# Nanobody variants against a bacterial YCII-related domain-containing protein

Target: MDSEDVPTVAYFLVLLHPAPSRDAAEPPWSAHVAFIDTMTELDVVLLGGEFGSPVAGAEAAYLLHTATRQEAETWAHKDPLVLDRYYVPEVVEWHLVGVAPGAIDPVLRLPK

Starting nanobody (numbered sequentially, like the target): EVQLVESGGGLVQAGGSLRLSCVASGIDVEKAVMAWYRQPPGNERDWVATIFREKLYYADSVKGRFTVSRDNAKNTLYLQMNSLEPEDTATYYCWDLLDDIWGQGTLVTVSS

Structure prediction before any mutation:
């Protein structure tokens, strides 16, 4: 068992909260899809999804694999849904302590 | 340093066509995530299109009328705009997503 810390890669959960000024205008869903696809190809996002019911007000989230919190915040603010003031991102540092073998793997397809 | 310079804007009659250019320096457009945004007078910026590798994404309002392409030898991104409408009047910007660098924009005015 290797007890030494691996490089400073951390996981950051980006929670997407409805923006206070969100109006009835159609959000740029196709831009958001392009953004998520880009992060996927660059191995930045591990998984993402919409909550069945809001969690502390957040409607959706994605999990980022970046070296720093600042990098994760930078990515989150490039999200077209954030730029369009549809969502406000909240970045939470998440230290994973256990994952079932094969449950979530950057090499494997996401569950959904 | 990264610099993006848009050009090709101008006055065009409705139904006409125009091609915008975005000349990049300090990055390789072939490897970049590049996008076009536009800002109508008195309004916020709207996403128009994104290109990354061989993937192209378009806003619904421009699908079938606008085409993004690039010339890697000239390190230039293009936006071909056909069937222009007065609602397409805006300042058009190119954006280097990875470096978060915007051009200064080029004005397109579509007269009826």
């Amino acid at each position: 068992m290797d007890s030494e810390d691996v490089p400073t890669v951390a996981y950051f959960l980006v929670l997407l909260h409805p923006a206070p000024s969100r109006d009835a205008a159609e959000p740029p869903w196709s831009a958001h899809v392009a953004f998520i696809d880009t992060m996927t190809e660059l191995d930045v996002v591990l998984l993402g999804g919409e909550f069945g019911s809001p969690v502390a007000g957040a409607e959706a989230a994605y999990l980022l694999h970046t070296a720093t919190r600042q990098e994760a915040e930078t990515w989150a603010h490039k999200d077209p849904l954030v730029l369009d003031r549809y969502y406000v991102p909240e970045v939470v540092e998440w230290h994973l302590v256990g994952v079932a073998p094969g449950a979530i793997d950057p090499v494997l397809r996401l569950p959904k | 340093e990264v610099q993006l310079v848009e050009s090709g804007g101008g006055l065009v009659q409705a139904g006409g066509s125009l091609r915008l250019s975005c000349v990049a320096s300090g990055i390789d457009v072939e490897k970049a995530v590049m996008a076009w945004y536009r800002q109508p007078p008195g309004n916020e910026r709207d996403w128009v299109a994104t290109i990354f590798r061989e993937k192209l994404y378009y806003a619904d309002s421009v699908k079938g009328r606008f085409t993004v392409s690039r010339d890697n030898a000239k390190n230039t991104l293009y936006l071909q705009m056909n069937s222009l409408e007065p609602e397409d009047t805006a300042t058009y910007y190119c954006w280097d997503l990875l470096d978060d660098i915007w051009g200064q924009g080029t004005l397109v005015t579509v007269s009826s």

The structures and binding effects here, however believable, are computed rather than measured.

## Variant 1

Q: Binder L97, in CDR3, rests against target F35, W75 and K78, with a backbone hydrogen bond to K78. How would L97Q shift binding?

A: It would likely weaken. No reliable binding pose emerges, perhaps because a polar amide suits this aromatic patch poorly.

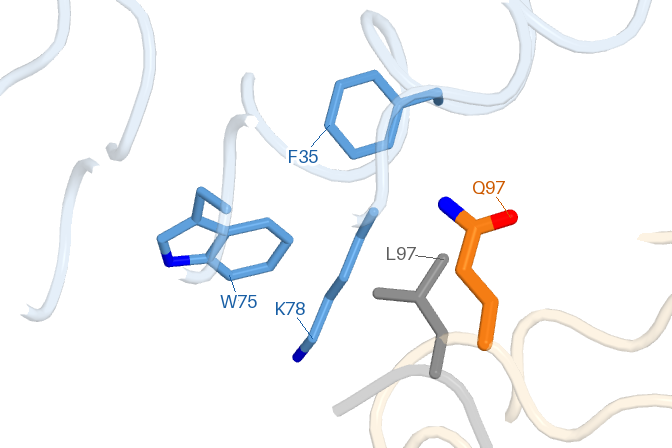
L97Q beside target F35, W75 and K78, with the old side chain gray, the new one orange and target residues blue. Throughout, dashed lines are the polar contacts of just the one model drawn; the discussion ignores those that don't recur across predictions.

## Variant 2

Q: Binder Y57, in CDR2, lies against target A34 and D37. Would Y57V improve the binder?

A: Probably not; it looks worse. The complex becomes uncertain, and valine may be too short to cover the same stretch of helix.

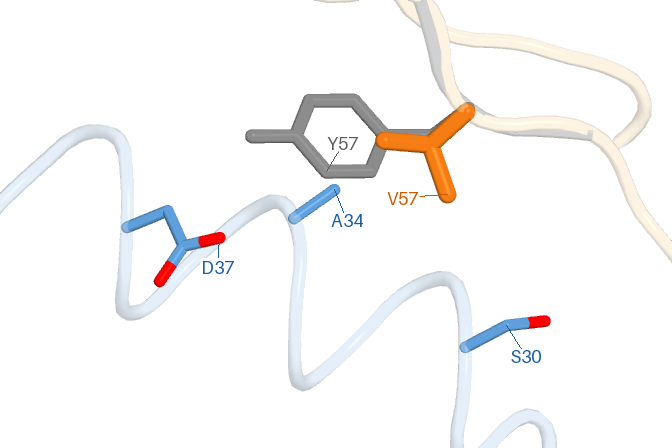
Y57V laid onto the earlier pose, near target S30, A34 and D37.

## Variant 3

Q: Binder K31, in CDR1, makes no lasting target contact. Does K31D compromise binding?

A: No, predicted binding is about the same. Aspartate also stays clear of the target, which may explain the tolerance. Binder Y37 meets target L83, and binder K55 stops packing against target E41. The swap is not kept.

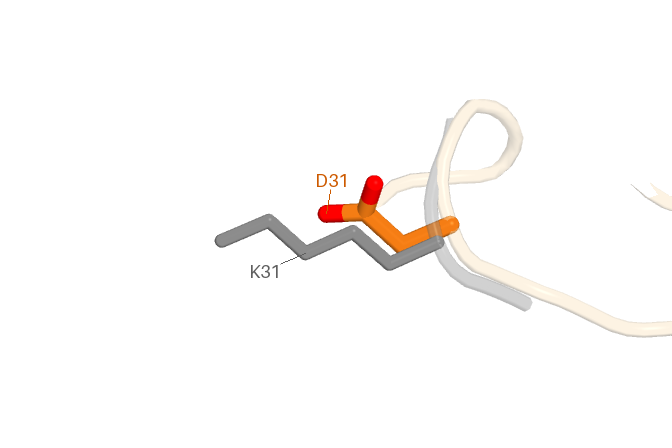
K31D, with no target residue near enough to draw.

## Variant 4

Q: Binder L97 touches target F35, W75 and K78. Where does L97E land relative to the current lead, still the starting design?

A: Below it, with no dependable pose predicted. Glutamate could in principle pair with K78, but like glutamine it probably sacrifices useful hydrophobic contact.

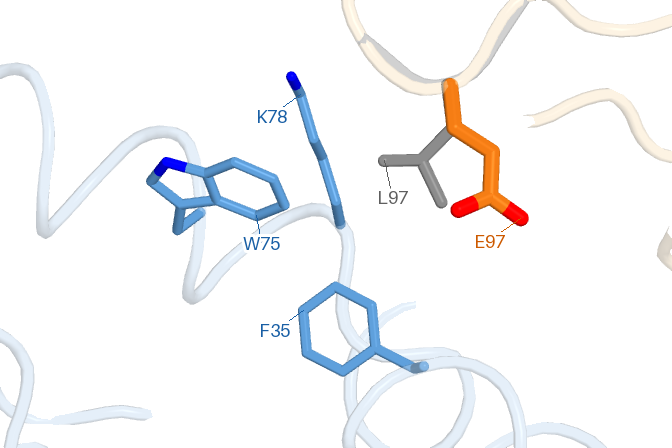
L97E laid onto the earlier pose, near target F35, W75 and K78.

## Variant 5

Q: How would binding shift if Y57R replaced the binder tyrosine lying on target A34 and D37?

A: It would likely weaken. The model finds no convincing arrangement. A possible charge pair with D37 apparently cannot replace the ring's broad face.

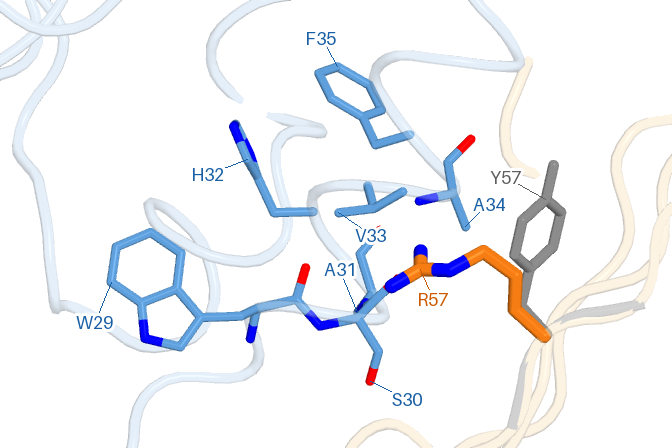
Y57R laid onto the earlier pose, along target W29 through F35.

## Variant 6

Q: Binder K55, in CDR2, leans on target E41 and forms a salt bridge with it. Would K55H make the binder better?

A: Probably not; it looks worse, and its placement is unresolved. Shorter and mostly neutral, histidine is unlikely to preserve the salt bridge.

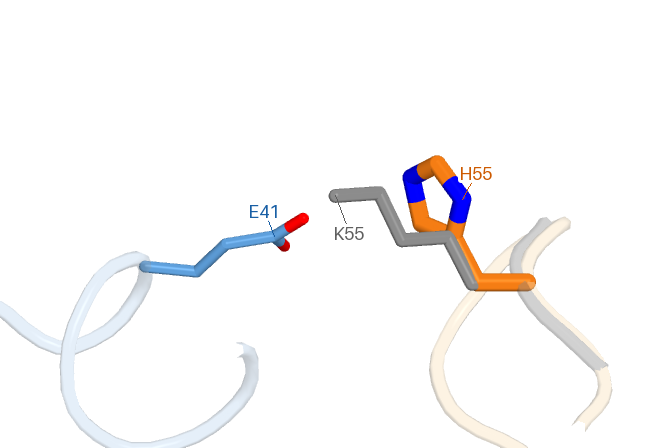
K55H laid onto the earlier pose, near target E41.

## Variant 7

Q: Does Y57I compromise binding, given binder Y57's contact with target A34 and D37?

A: Yes, in the prediction it does. No trustworthy pose appears, suggesting that hydrophobicity alone cannot stand in for tyrosine's shape and reach.

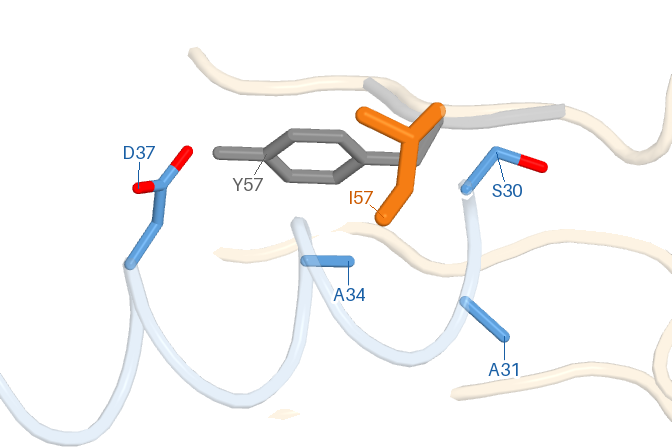
Y57I laid onto the earlier pose, near target S30, A31, A34 and D37.

## Variant 8

Q: Binder L98, in CDR3, touches target W75 and makes a backbone hydrogen bond to target K78. Where does L98Y land against the current lead?

A: Below it, with the modelled complex left in doubt. A rigid ring may fit poorly beside W75.

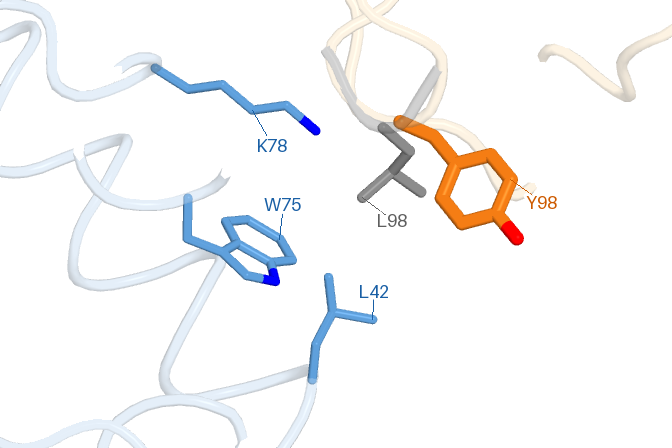
L98Y laid onto the earlier pose, near target L42, W75 and K78.

## Variant 9

Q: Binder F52, in CDR2, presses against target T38, E41 and L42. How would F52L shift binding?

A: It would probably strengthen greatly, and this becomes the current lead. Leucine touches target D37, T38 and E41, leaving L42, while binder K55 no longer packs against E41. The smaller side chain may seat more comfortably on the helix.

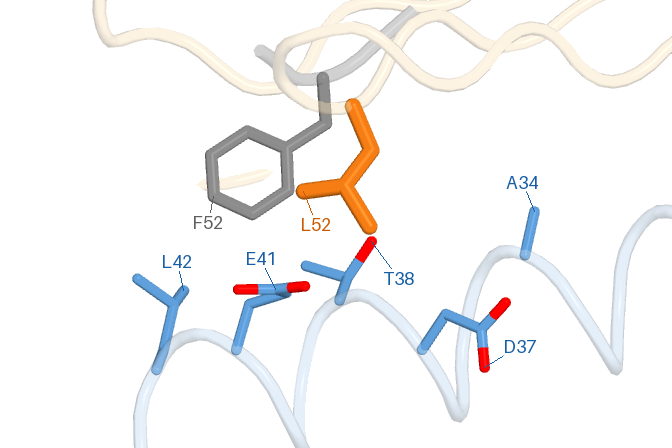
F52L among target A34, D37, T38, E41 and L42.

## Variant 10

Q: Binder T50, in CDR2, touches target A34 in the current lead. Would T50I improve the binder?

A: Probably not; it looks far worse. Isoleucine reaches target A31 as well as A34, but binder L52 loses contact with target E41, and binder K55 loses its salt bridge there. The added bulk may push the loop out of place.

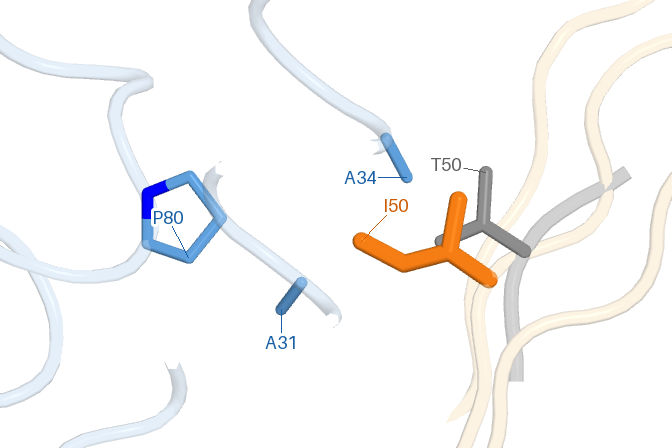
T50I near target A31, A34 and P80.

## Variant 11

Q: Binder R53, in CDR2, forms a salt bridge with target E41. Does R53D compromise binding?

A: Yes, predicted binding suffers severely. No credible pose remains, plausibly because attraction to E41 turns into repulsion.

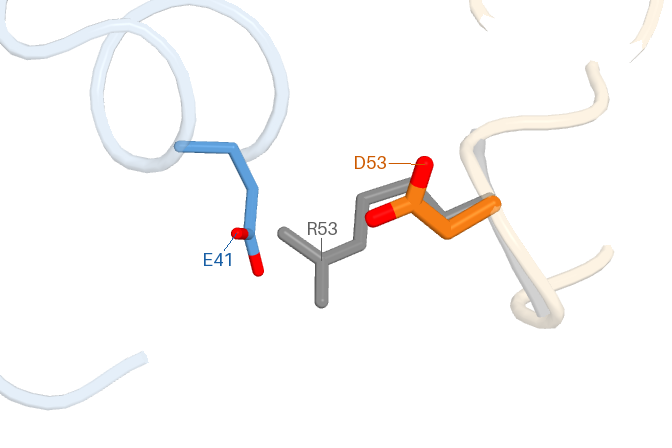
R53D laid onto the earlier pose, near target E41.

## Variant 12

Q: Where does R53Y, which replaces that same binder arginine paired with target E41, land relative to the current lead?

A: Below it in the prediction. Tyrosine rests against E41 but offers no positive charge, so the lost salt bridge is the likely cost.

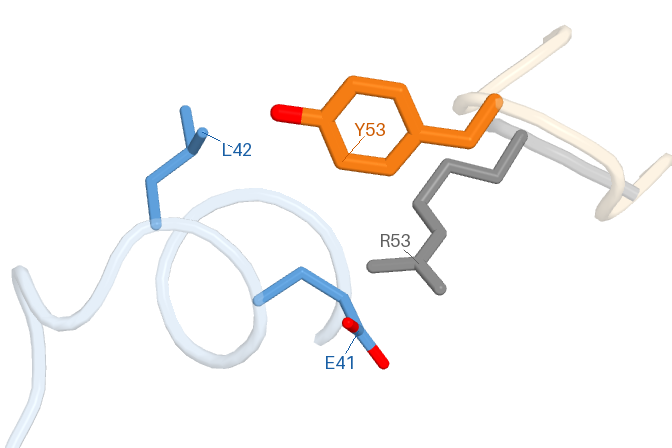
R53Y near target E41 and L42.

## Variant 13

Q: In the current lead, binder Y57 touches target A34 and D37 and hydrogen-bonds to D37. How would Y57H shift binding?

A: It would likely weaken. Histidine keeps these contacts, so the cause may lie in the surrounding changes. Binder W47 gains target A34 as binder T50 loses it, and binder L52 trades target D37 for L42. Binder K55 loses its salt bridge to target E41, and binder E44 approaches the like-charged target D84.

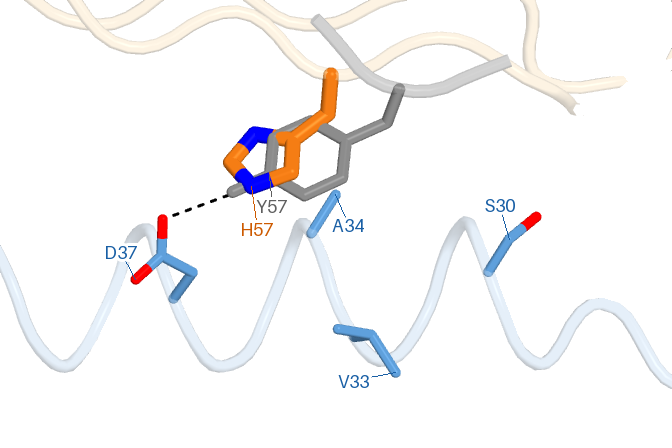
Y57H near target S30, V33, A34 and D37.

## Variant 14

Q: Binder V33, in CDR1, sits against target T38. Would V33N make the binder better?

A: Probably, yes, and it joins F52L in the current lead. Asparagine hydrogen-bonds to T38 and the backbone of target A34, likely anchoring the loop as valine cannot. The binder framework also engages target R85, through a backbone hydrogen bond from R45 and a salt bridge from D46. Binder L52 moves from target D37 to A34, while binder W47 leaves target S30 and binder T50 leaves A34.

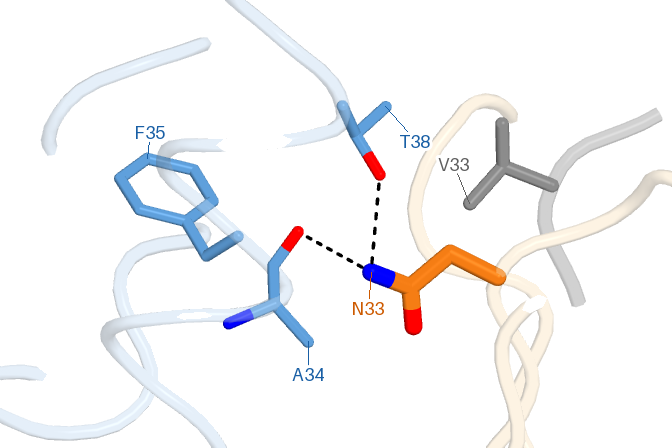
V33N near target A34, F35 and T38.

## Variant 15

Q: Binder L98 still touches target W75 and bonds through its backbone to target K78. Does L98F compromise binding?

A: Yes, badly, according to the model, which settles on no clear pose. With tyrosine also unfavorable, the site seems to prefer leucine's shape to an aromatic ring.

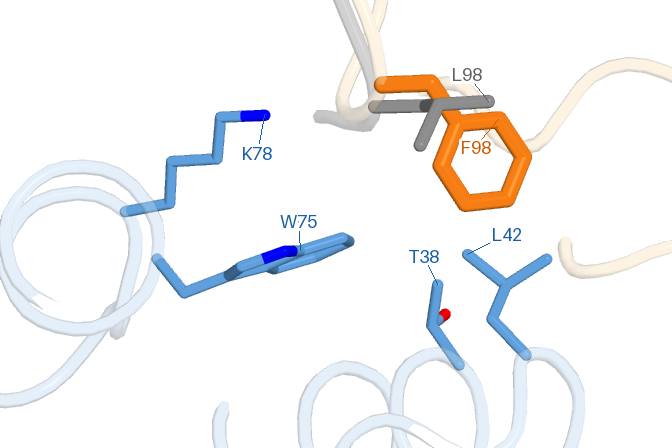
L98F near target T38, L42, W75 and K78.

## Variant 16

Q: Binder L52 now rests on target A34. Where does L52H land relative to the current lead?

A: Above it in the prediction, so it is carried forward with V33N. Histidine lies against target D37 and hydrogen-bonds to target T38 and E41. Binder L97 adds packing against target T38 and K78, though binder K55 loses a salt bridge it had formed with D37. A compact polar ring seems well matched to this polar helix face.

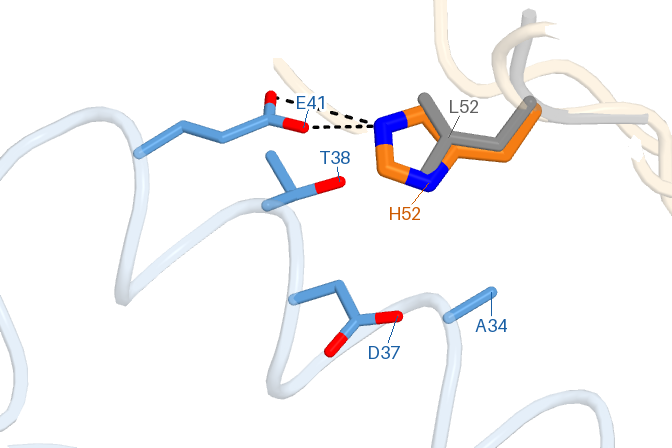
L52H among target A34, D37, T38 and E41.

## Variant 17

Q: Binder V29, in CDR1, has no persistent target contact. How would V29L shift binding?

A: It would probably not shift much, and the swap is dropped. Leucine likewise stays off the target, which may be why little changes, although binder L97 stops packing against target K78.

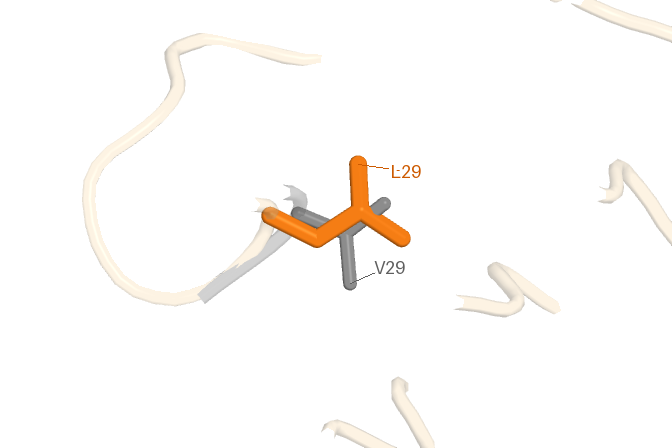
V29L, with no target residue within drawing range.

## Variant 18

Q: Binder H52 touches target D37 and hydrogen-bonds to target T38 and E41. Would H52Q improve the binder?

A: Probably not; it looks far worse, with no well-defined pose. Glutamine can hydrogen-bond too, but its flexible chain may fill this space less well than histidine or leucine.

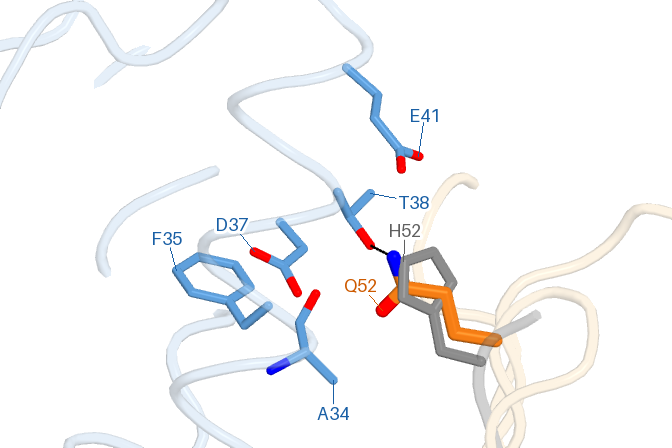
H52Q near target A34, F35, D37, T38 and E41.

## What this target wants from a binder

The best design is variant 16, which carries V33N/F52H and is predicted to bind far better than the start, with a confidently modelled interface.

Final sequence: EVQLVESGGGLVQAGGSLRLSCVASGIDVEKANMAWYRQPPGNERDWVATIHREKLYYADSVKGRFTVSRDNAKNTLYLQMNSLEPEDTATYYCWDLLDDIWGQGTLVTVSS

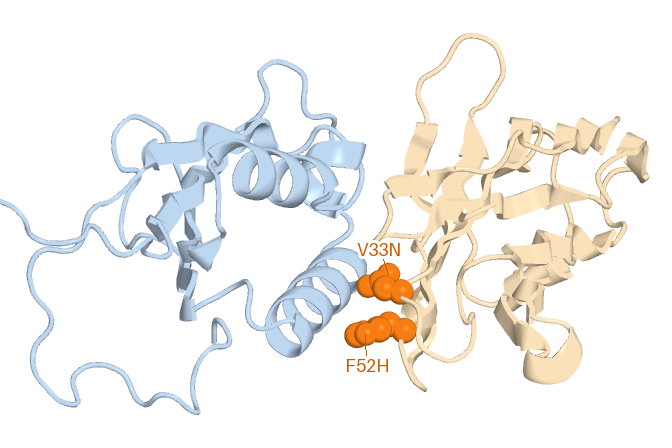
The final complex, with the target pale blue, the binder pale orange and the side chains that differ from the start as orange spheres.

Along the target helix bearing A34, D37, T38 and E41, the predictions favor compact hydrogen-bonding side chains: asparagine at binder position 33 and histidine at 52. They also favor positive R53 opposite target E41, tyrosine at binder position 57 and the small threonine at 50. Binder K55 fares better than histidine in the starting design, though it has no steady contact in the final one.

Around target F35, W75 and K78, they favor leucine at binder positions 97 and 98, both making backbone hydrogen bonds to K78 and supported by binder W95 and D100. The framework extends the modelled interface, with binder Y37 on target L83, binder W47 on target P28 and A31, and binder R45 and D46 holding target R85.

The swaps to avoid, by these predictions, are polar or acidic side chains at binder position 97, aromatic rings at 98, extra bulk at 50, glutamine at 52, loss of the positive charge at 53, and every replacement tried at 57. Those tried at binder positions 29 and 31, away from the target, make little predicted difference.